# Editing a Minibinder Against an Appr-1-p Processing Domain Protein

The target, from Pseudothermotoga lettingae and possibly one domain of the protein: MILRTFRYEDVSVEIVEDDITRQETDIIVNAANSYLRHGGGVAGAIVKAGGEEIQKESDEYIEKYGSVPVSGVAVTGAGKLRARYIFHAVGPVWGEGNEHVKLYNTVKNVLLKANELREKSISIPAISSGTFGFPKKTARRFS

The 70-residue starting binder: QEEIVVDVDSDNDEELDELIAGIDFDPNAAGKNAPFFKVKFKKRSARIEKGIDKIAKLKSRQFYKQALKQ

This is the structural model for those sequences.
Amino acid sequence: MILRTFRYEDVSVEIVEDDITRQETDIIVNAANSYLRHGGGVAGAIVKAGGEEIQKESDEYIEKYGSVPVSGVAVTGAGKLRARYIFHAVGPVWGEGNEHVKLYNTVKNVLLKANELREKSISIPAISSGTFGFPKKTARRFS
Amino acid sequence: QEEIVVDVDSDNDEELDELIAGIDFDPNAAGKNAPFFKVKFKKRSARIEKGIDKIAKLKSRQFYKQALKQ
Repeated sequence: MILRTFRYEDVSVEIVEDDITRQETDIIVNAANSYLRHGGGVAGAIVKAGGEEIQKESDEYIEKYGSVPVSGVAVTGAGKLRARYIFHAVGPVWGEGNEHVKLYNTVKNVLLKANELREKSISIPAISSGTFGFPKKTARRFS
Repeated sequence: QEEIVVDVDSDNDEELDELIAGIDFDPNAAGKNAPFFKVKFKKRSARIEKGIDKIAKLKSRQFYKQALKQ
């Protein structure tokens, strides 16, 4: 269900309430942690729907390049998902400071990379790491 | 209201923030029926990077407000 639609400077945005793993945009963005360990939340849903090849490619990325820095983006194939690529974007950890700027940079880097690769459509979830989430008692459970 | 098409001109961040006010962007959702941004680049122009910057700022403000509500 499309909740809102707006446009600014040749960029069009829809706010969509739907299953992000079923989208046919060129890119689906994952809310990843720096180690690309896709256990729960959006990351877990992406691997469950797309298949273990997404996690395997993620592990190969880490093995070759090391962890992904905050605001960084790692690219894998999309497995069985209908997108062309998954952009694994790493948001800030709550409490580090400068979370606002780090979130801005995370989203900007995702969109700039999509434009560099000449991809035209991107589905972007709420961005968090496992420790970023909401700073509540739930977040302390196993982070 | 459900589907509003707005052509948002230049530097009105407040208008953009109002467009998405009240939508619950829960970062802990498992991707099922959670609201997300679907972004499309309409054409390749020098203006696209300005649009990218605007959307990144909007999403950053939205997410930070959502985190503080918790």

The site included the target's strands around Val13 and Ile122 and its helix around Tyr104. The binder met them with an N-terminal loop, a first helix, a central strand and a long second helix. All structures and binding outcomes here were computed, not measured.

Each mutant was compared with the parent sequence, the best binder so far, and its edits were carried forward only where stated.

## The central strand and its surroundings

The first mutant combined P35W and Q66V. Binder Pro35 lay against target Leu3, while binder Gln66 had no steady partner. According to the model, the pair likely diminished binding. The tryptophan kept target Leu3 and reached Glu17, and the valine stayed free. Losing proline's rigidity just before the strand may have outweighed the added contact.

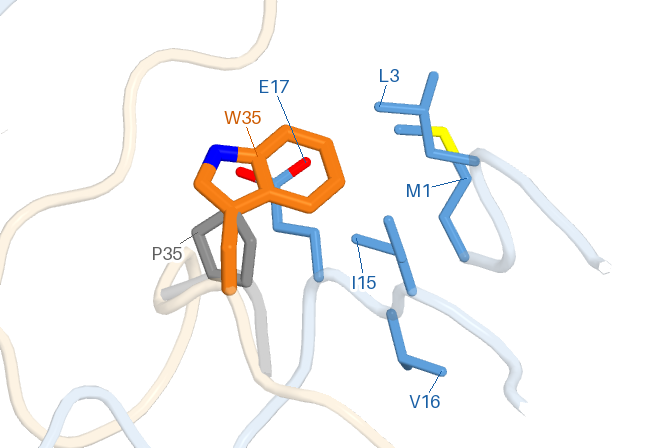
P35W is shown near target Leu3 and Glu17, with the old side chain gray, the new one orange and target residues blue. Each close-up shows one of several predicted models, with close polar atoms joined by dashes; the text counts only contacts that most of the models share.

Next came D26W, at a residue skimming target Ala126, and A56W, at one nestled against target Tyr104, Val107 and Lys108. Predicted binding came out far weaker than for the parent sequence. Binder Trp56 met target His100 and Tyr104, and the binder shifted, suggesting too little room between the helices.

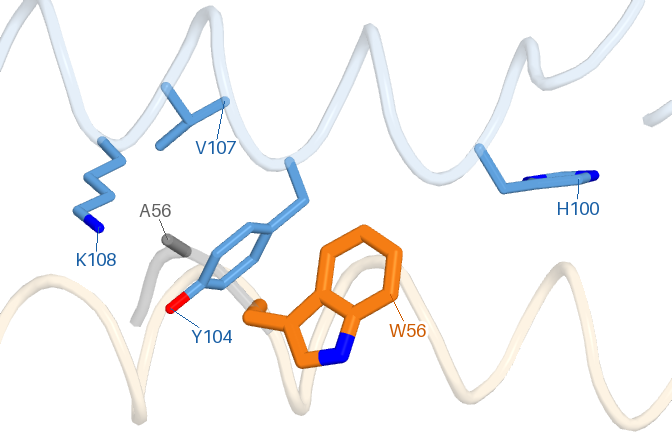
A56W is shown with target His100, Tyr104, Val107 and Lys108.

F36L removed a ring touching target Val16, Asp18, Ile20, Gln23 and Ser123, and S45A removed a hydroxyl bonded to target Asp10. The prediction: a worse binder. Leucine traded target Ser123 for Pro125, and alanine held nothing, so either loss could have mattered.

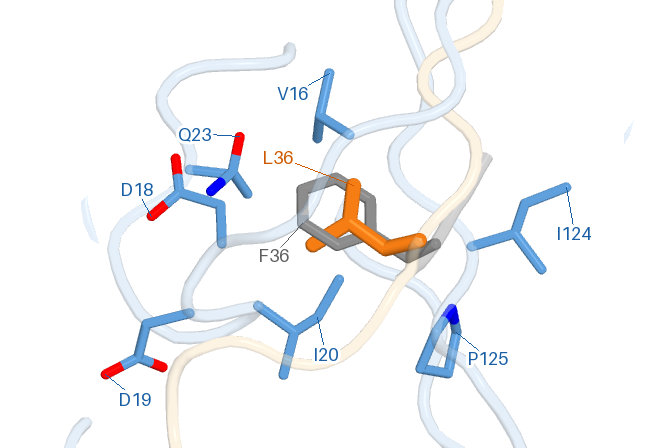
F36L is shown with target Val16, Ile20, Gln23 and Pro125.

## The rim of the interface

E2Y and A30L altered loop residues that grazed target Ile2 to Arg4 and the target's Gly41 region, respectively. They were predicted to preserve affinity. Neither larger side chain found a firm partner, which probably explained the result.

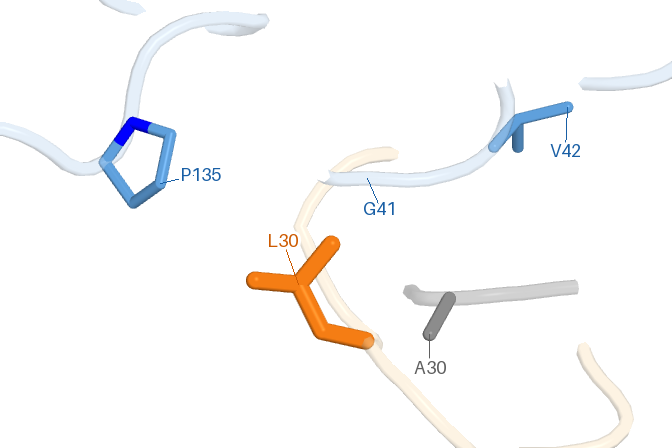
A30L is shown with target Gly41 and Val42.

F36Y added a hydroxyl to the ring beside target Gln23, while Y64F took one from a ring touching target Trp94, Glu99 and His100. The modelled complex was about equally stable. Binder Tyr36 hydrogen-bonded to target Gln23, and binder Phe64 kept only target His100. Either the hydroxyls mattered little or their effects cancelled.

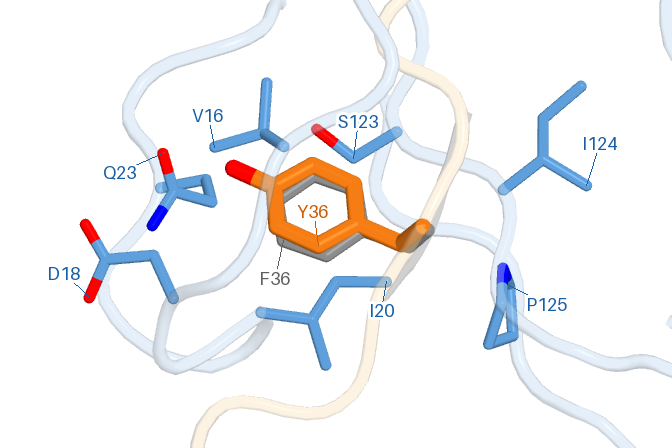
F36Y is shown with target Val16, Gln23 and Ser123.

E2Y, beside the target's N-terminus, was then paired with E49D, which shortened a side chain resting on target Leu112. By the model's account, these likely had no effect on binding. Both new residues made only glancing contact, suggesting that the glutamate's hold on the leucine was dispensable.

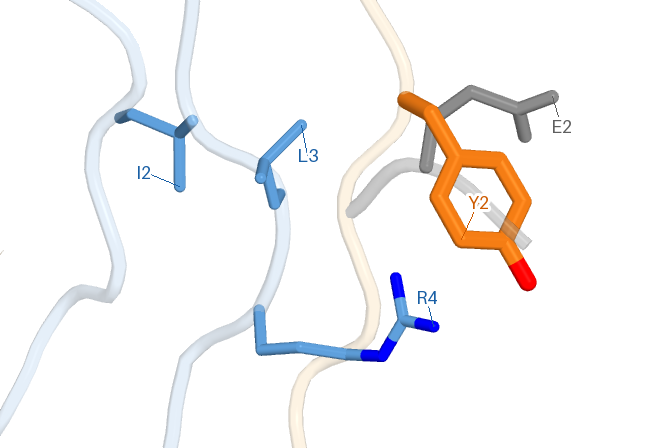
E2Y is shown with target Ile2, Leu3 and Arg4.

Q1E changed a residue brushing target Leu3 and Arg4, and Q66V one without a partner. Computed binding came out about equal to the parent sequence's. The glutamate leaned on target Leu3, and the valine skimmed target Ile127. Tolerance of Q66V here pointed to P35W as the likelier liability in the first mutant.

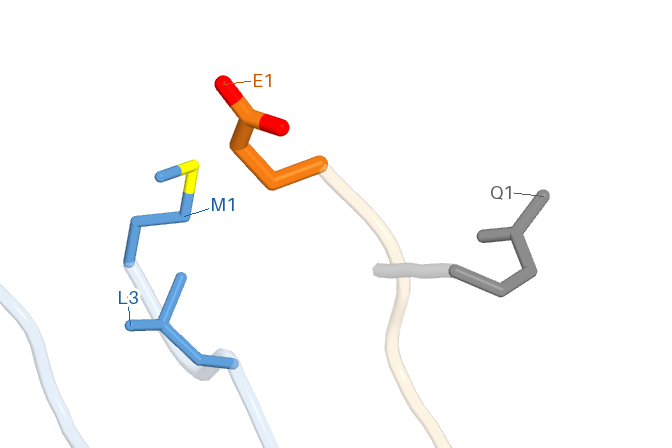
Q1E is shown near target Met1 and Leu3, with the old binder laid onto the new pose.

## The long helix and the adjoining strand

G51I and A67W enlarged two helix residues, the first just reaching target Tyr8 and Val11, the second target Trp94 and Phe134. The prediction: a better binder. Binder Ile51 settled against target Tyr8, Glu9 and Val11, and binder Trp67 against target Trp94, Phe134 and Pro135. Both plausibly buried nonpolar surface, and replacing glycine may have steadied the helix. The pair entered the parent sequence.

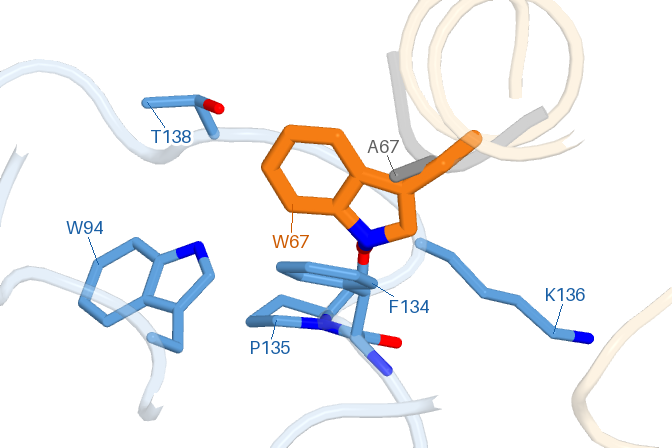
A67W is shown with target Trp94, Phe134 and Pro135.

The next mutant combined F36Y, F37A, I48Y and S60Y. On the target, the two phenylalanines covered the Val16 patch and Val13 with Ile15, respectively; the isoleucine touched Asn115, and the serine Leu103 and Tyr104. The set was predicted to reduce affinity sharply. Binder Ala37 kept only its backbone bond, Tyr48 bonded to the backbone of target Leu111, and binder Tyr60 moved to target His100. Since F36Y had been tolerated, a cavity at position 37 or crowding along the helix seemed likelier causes.

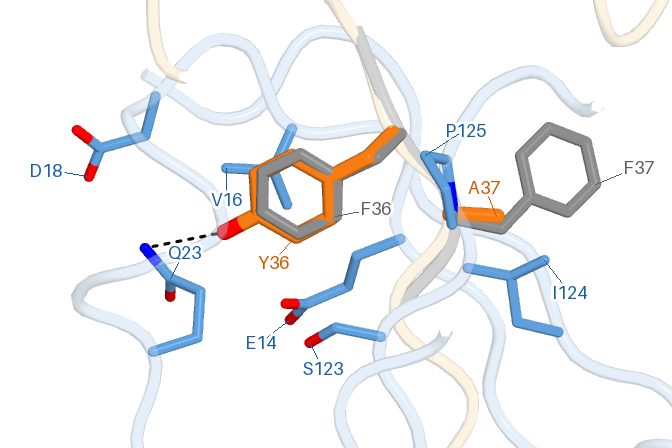
F36Y and F37A are shown with target Val16, Gln23 and Ile124.

K40E reversed the charge of a residue backbone-paired with target Ser12, and I48V trimmed one touching target Asn115. Following these edits, the modelled complex was more stable. Both contacts persisted, offering no direct explanation, although binder Lys32 gained a salt bridge to target Asp19 and a backbone bond to target Ile20. This mutant became the parent sequence.

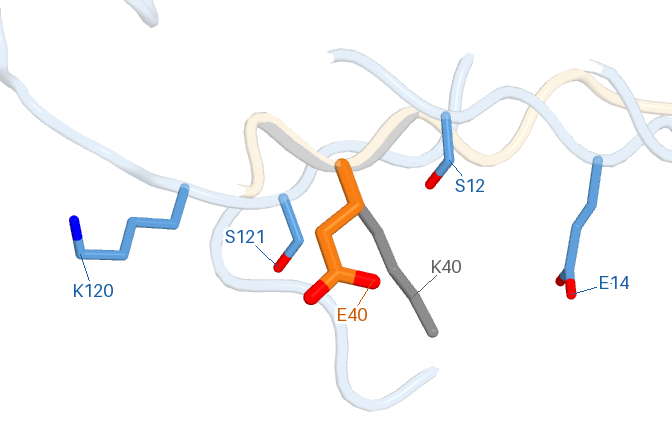
K40E is shown with target Ser12, Glu14 and Lys120.

I4V, K38R, V48I and K59V followed. Binder Ile4 lay along target Thr5 to Arg7, and binder Lys38 met target Glu14, Gln23 and Thr25. Binder Val48 touched target Asn115, while binder Lys59 reached target Val107, Ile124 and Pro125. According to the model, the set likely enhanced binding. The arginine added a salt bridge to target Glu14 and contact with Val16, whereas binder Val59 kept only target Val107. Position 4 held its contacts and position 48 loosened. The salt bridge, or removing a charge from nonpolar surroundings, may have helped, but no edit was isolated. All four were carried forward.

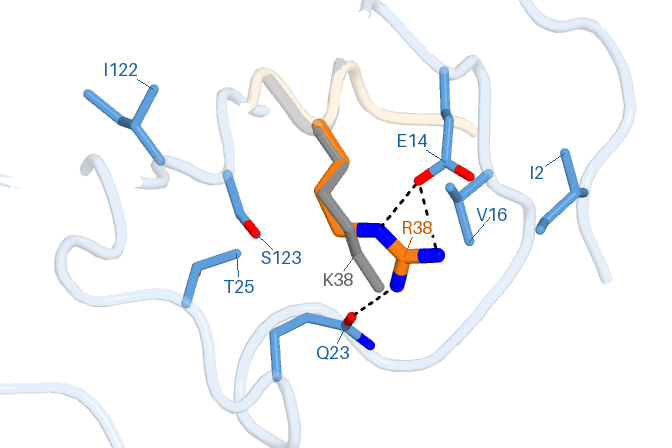
K38R is shown with target Glu14, Val16, Gln23 and Thr25.

L19R and I20M changed first-helix residues contacting target Arg4, Phe6 and Ile15. With them came R47Y, at a salt bridge to target Glu9, and I51Y, beside target Tyr8, Glu9 and Val11. Predicted binding came out weaker than for the parent sequence. Positions 19 and 20 kept their partners, but binder Tyr47 turned toward target Ala114 and Asn115, and binder Tyr51 left target Tyr8. The lost charge pair or a poorer fit could have been responsible.

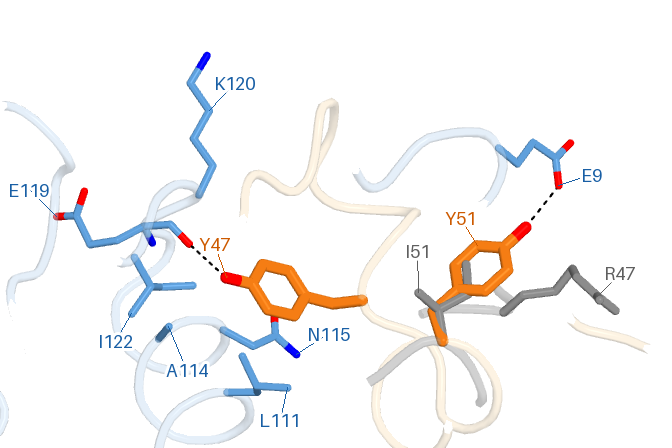
I51Y and R47Y are shown with target Glu9, Ala114, Asn115 and Glu119.

## The loops and flanking nonpolar patches

K42Y and K43Y replaced two lysines contacting target Asp10. The prediction: essentially no change in binding. Binder Tyr42 spread over target Arg7, Asp10 and Ser12, and binder Tyr43 added a backbone bond to that aspartate. Covering such polar surface with rings probably earned little.

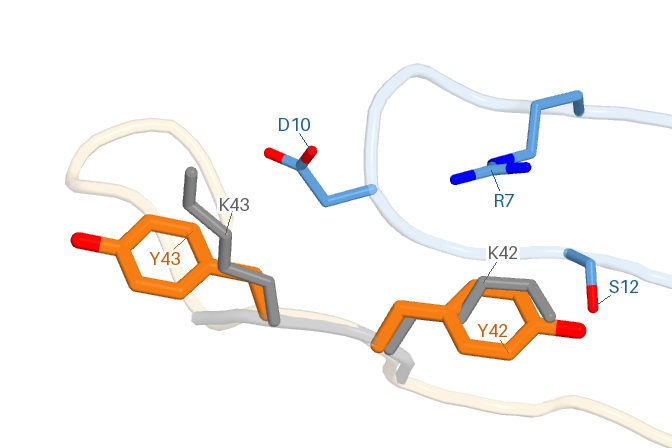
K42Y and K43Y are shown with target Arg7, Asp10 and Ser12.

Another mutant carried V6K, E40Y, I55Y and Y64T. On the target, the original valine touched Phe6 and Tyr8; the glutamate Ser12; the isoleucine Tyr8, Val11, Val13 and Leu111; and the tyrosine Glu99, His100 and Leu103. The edits were predicted to reduce affinity greatly. Binder Tyr40 gained contacts, but Lys6 lost its aromatic neighbours, Thr64 loosened, and Tyr55 left target Leu111 while bonding to target backbone. Poorer nonpolar packing was a plausible shared cause.

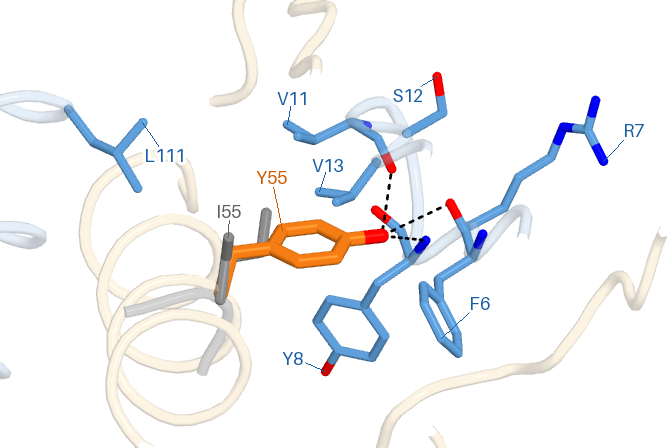
I55Y is shown with target Tyr8, Val11, Val13 and Leu111.

V4A, V5I and V8T altered the loop running along target Thr5 to Glu9, while F41L replaced a ring against target Val11 and Lys120. Afterward, the modelled complex was far less stable. The leucine kept those partners and the threonine bonded to target Glu9, but binder positions 4, 6, 16 and 20 all lost target Phe6. Loosening that cluster may have been costly.

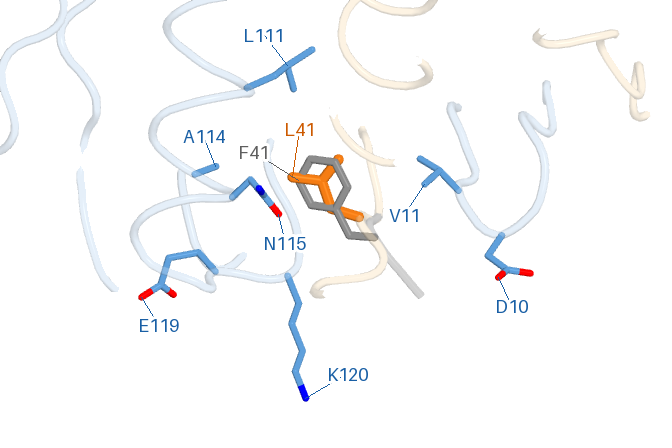
F41L is shown with target Val11, Leu111 and Lys120.

A34V changed a residue skimming target Val16 to Asp18, and R44Q one engaging target Asn115, Arg118 and Glu119. From the model's estimate, the pair likely left binding unchanged. The glutamine gave up the arginine's hydrogen bonds, while the valine gained a backbone bond to target Asp18, perhaps in compensation.

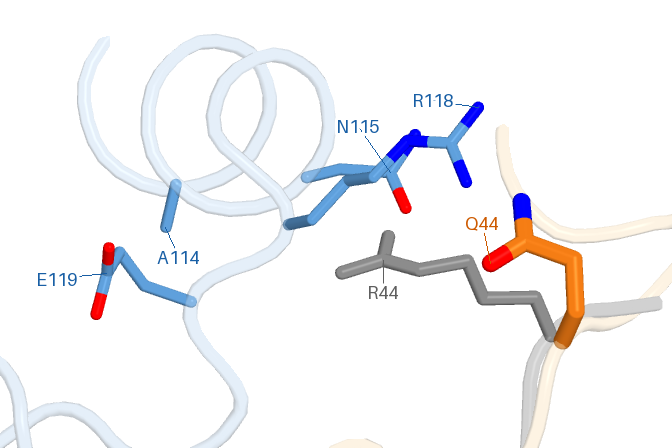
R44Q is shown with target Asn115, Arg118 and Glu119.

F25Y altered a ring resting on target Ile15, and Y64K one against target Glu99, His100 and Leu103. Computed binding came out weaker than for the parent sequence. Binder Tyr25 had no lasting contact, and Lys64 kept only target His100. The tolerated Y64F had also kept only that histidine, so the cost more likely lay at position 25 or in losing the ring at 64.

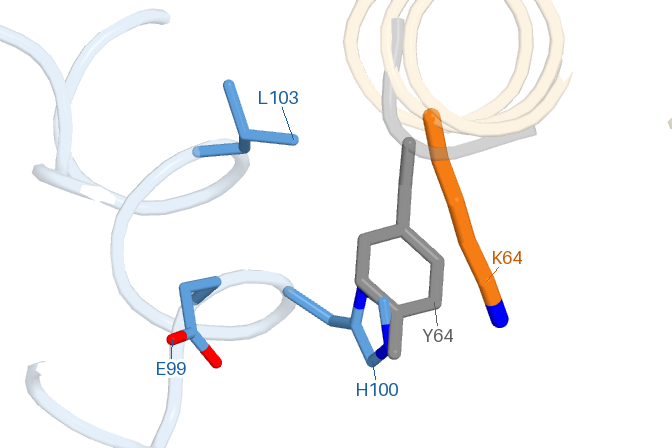
Y64K is shown with target Glu99, His100 and Leu103.

## The whole interface

The best design carried I4V, K38R, K40E, G51I, K59V and A67W. It was predicted to bind far better than the starting binder, with a confidently modelled interface.

Its sequence: QEEVVVDVDSDNDEELDELIAGIDFDPNAAGKNAPFFRVEFKKRSARIEKIIDKIAKLVSRQFYKQWLKQ

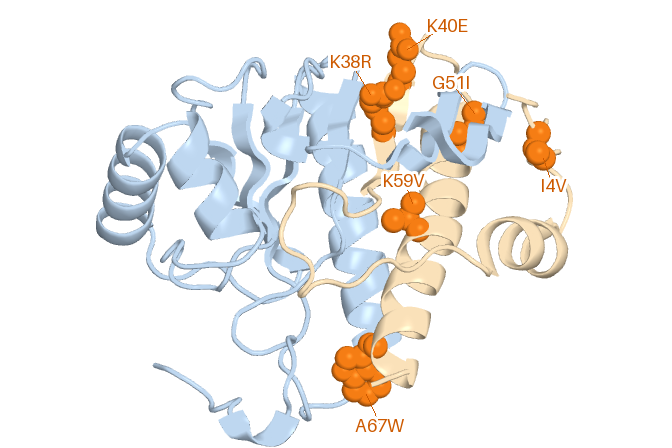
The final complex is shown with the target pale blue, the binder pale orange and side chains that differ from the start as orange spheres.

The predictions favored a binder whose strand, positions 36 to 41, paired with the target's backbone, with rings at 36, 37 and 41 and arginine at 38 facing target Glu14. They also favored nonpolar side chains at binder positions 4, 6, 16 and 20 around target Phe6. Along the long helix, the preferred set was isoleucine at 51 and 55, small residues at 56 and 60, valine at 59, a ring at 64, and tryptophan at 67 against target Trp94 and Phe134.

Because edits came in groups, these assignments remained inferences. The predictions argued against crowding binder positions 56 and 60, hollowing out 37, or placing polar groups at 6, 25 and 55. Added bulk appeared useful where it reached an underfilled nonpolar patch, and offered little on loose loops or polar surface.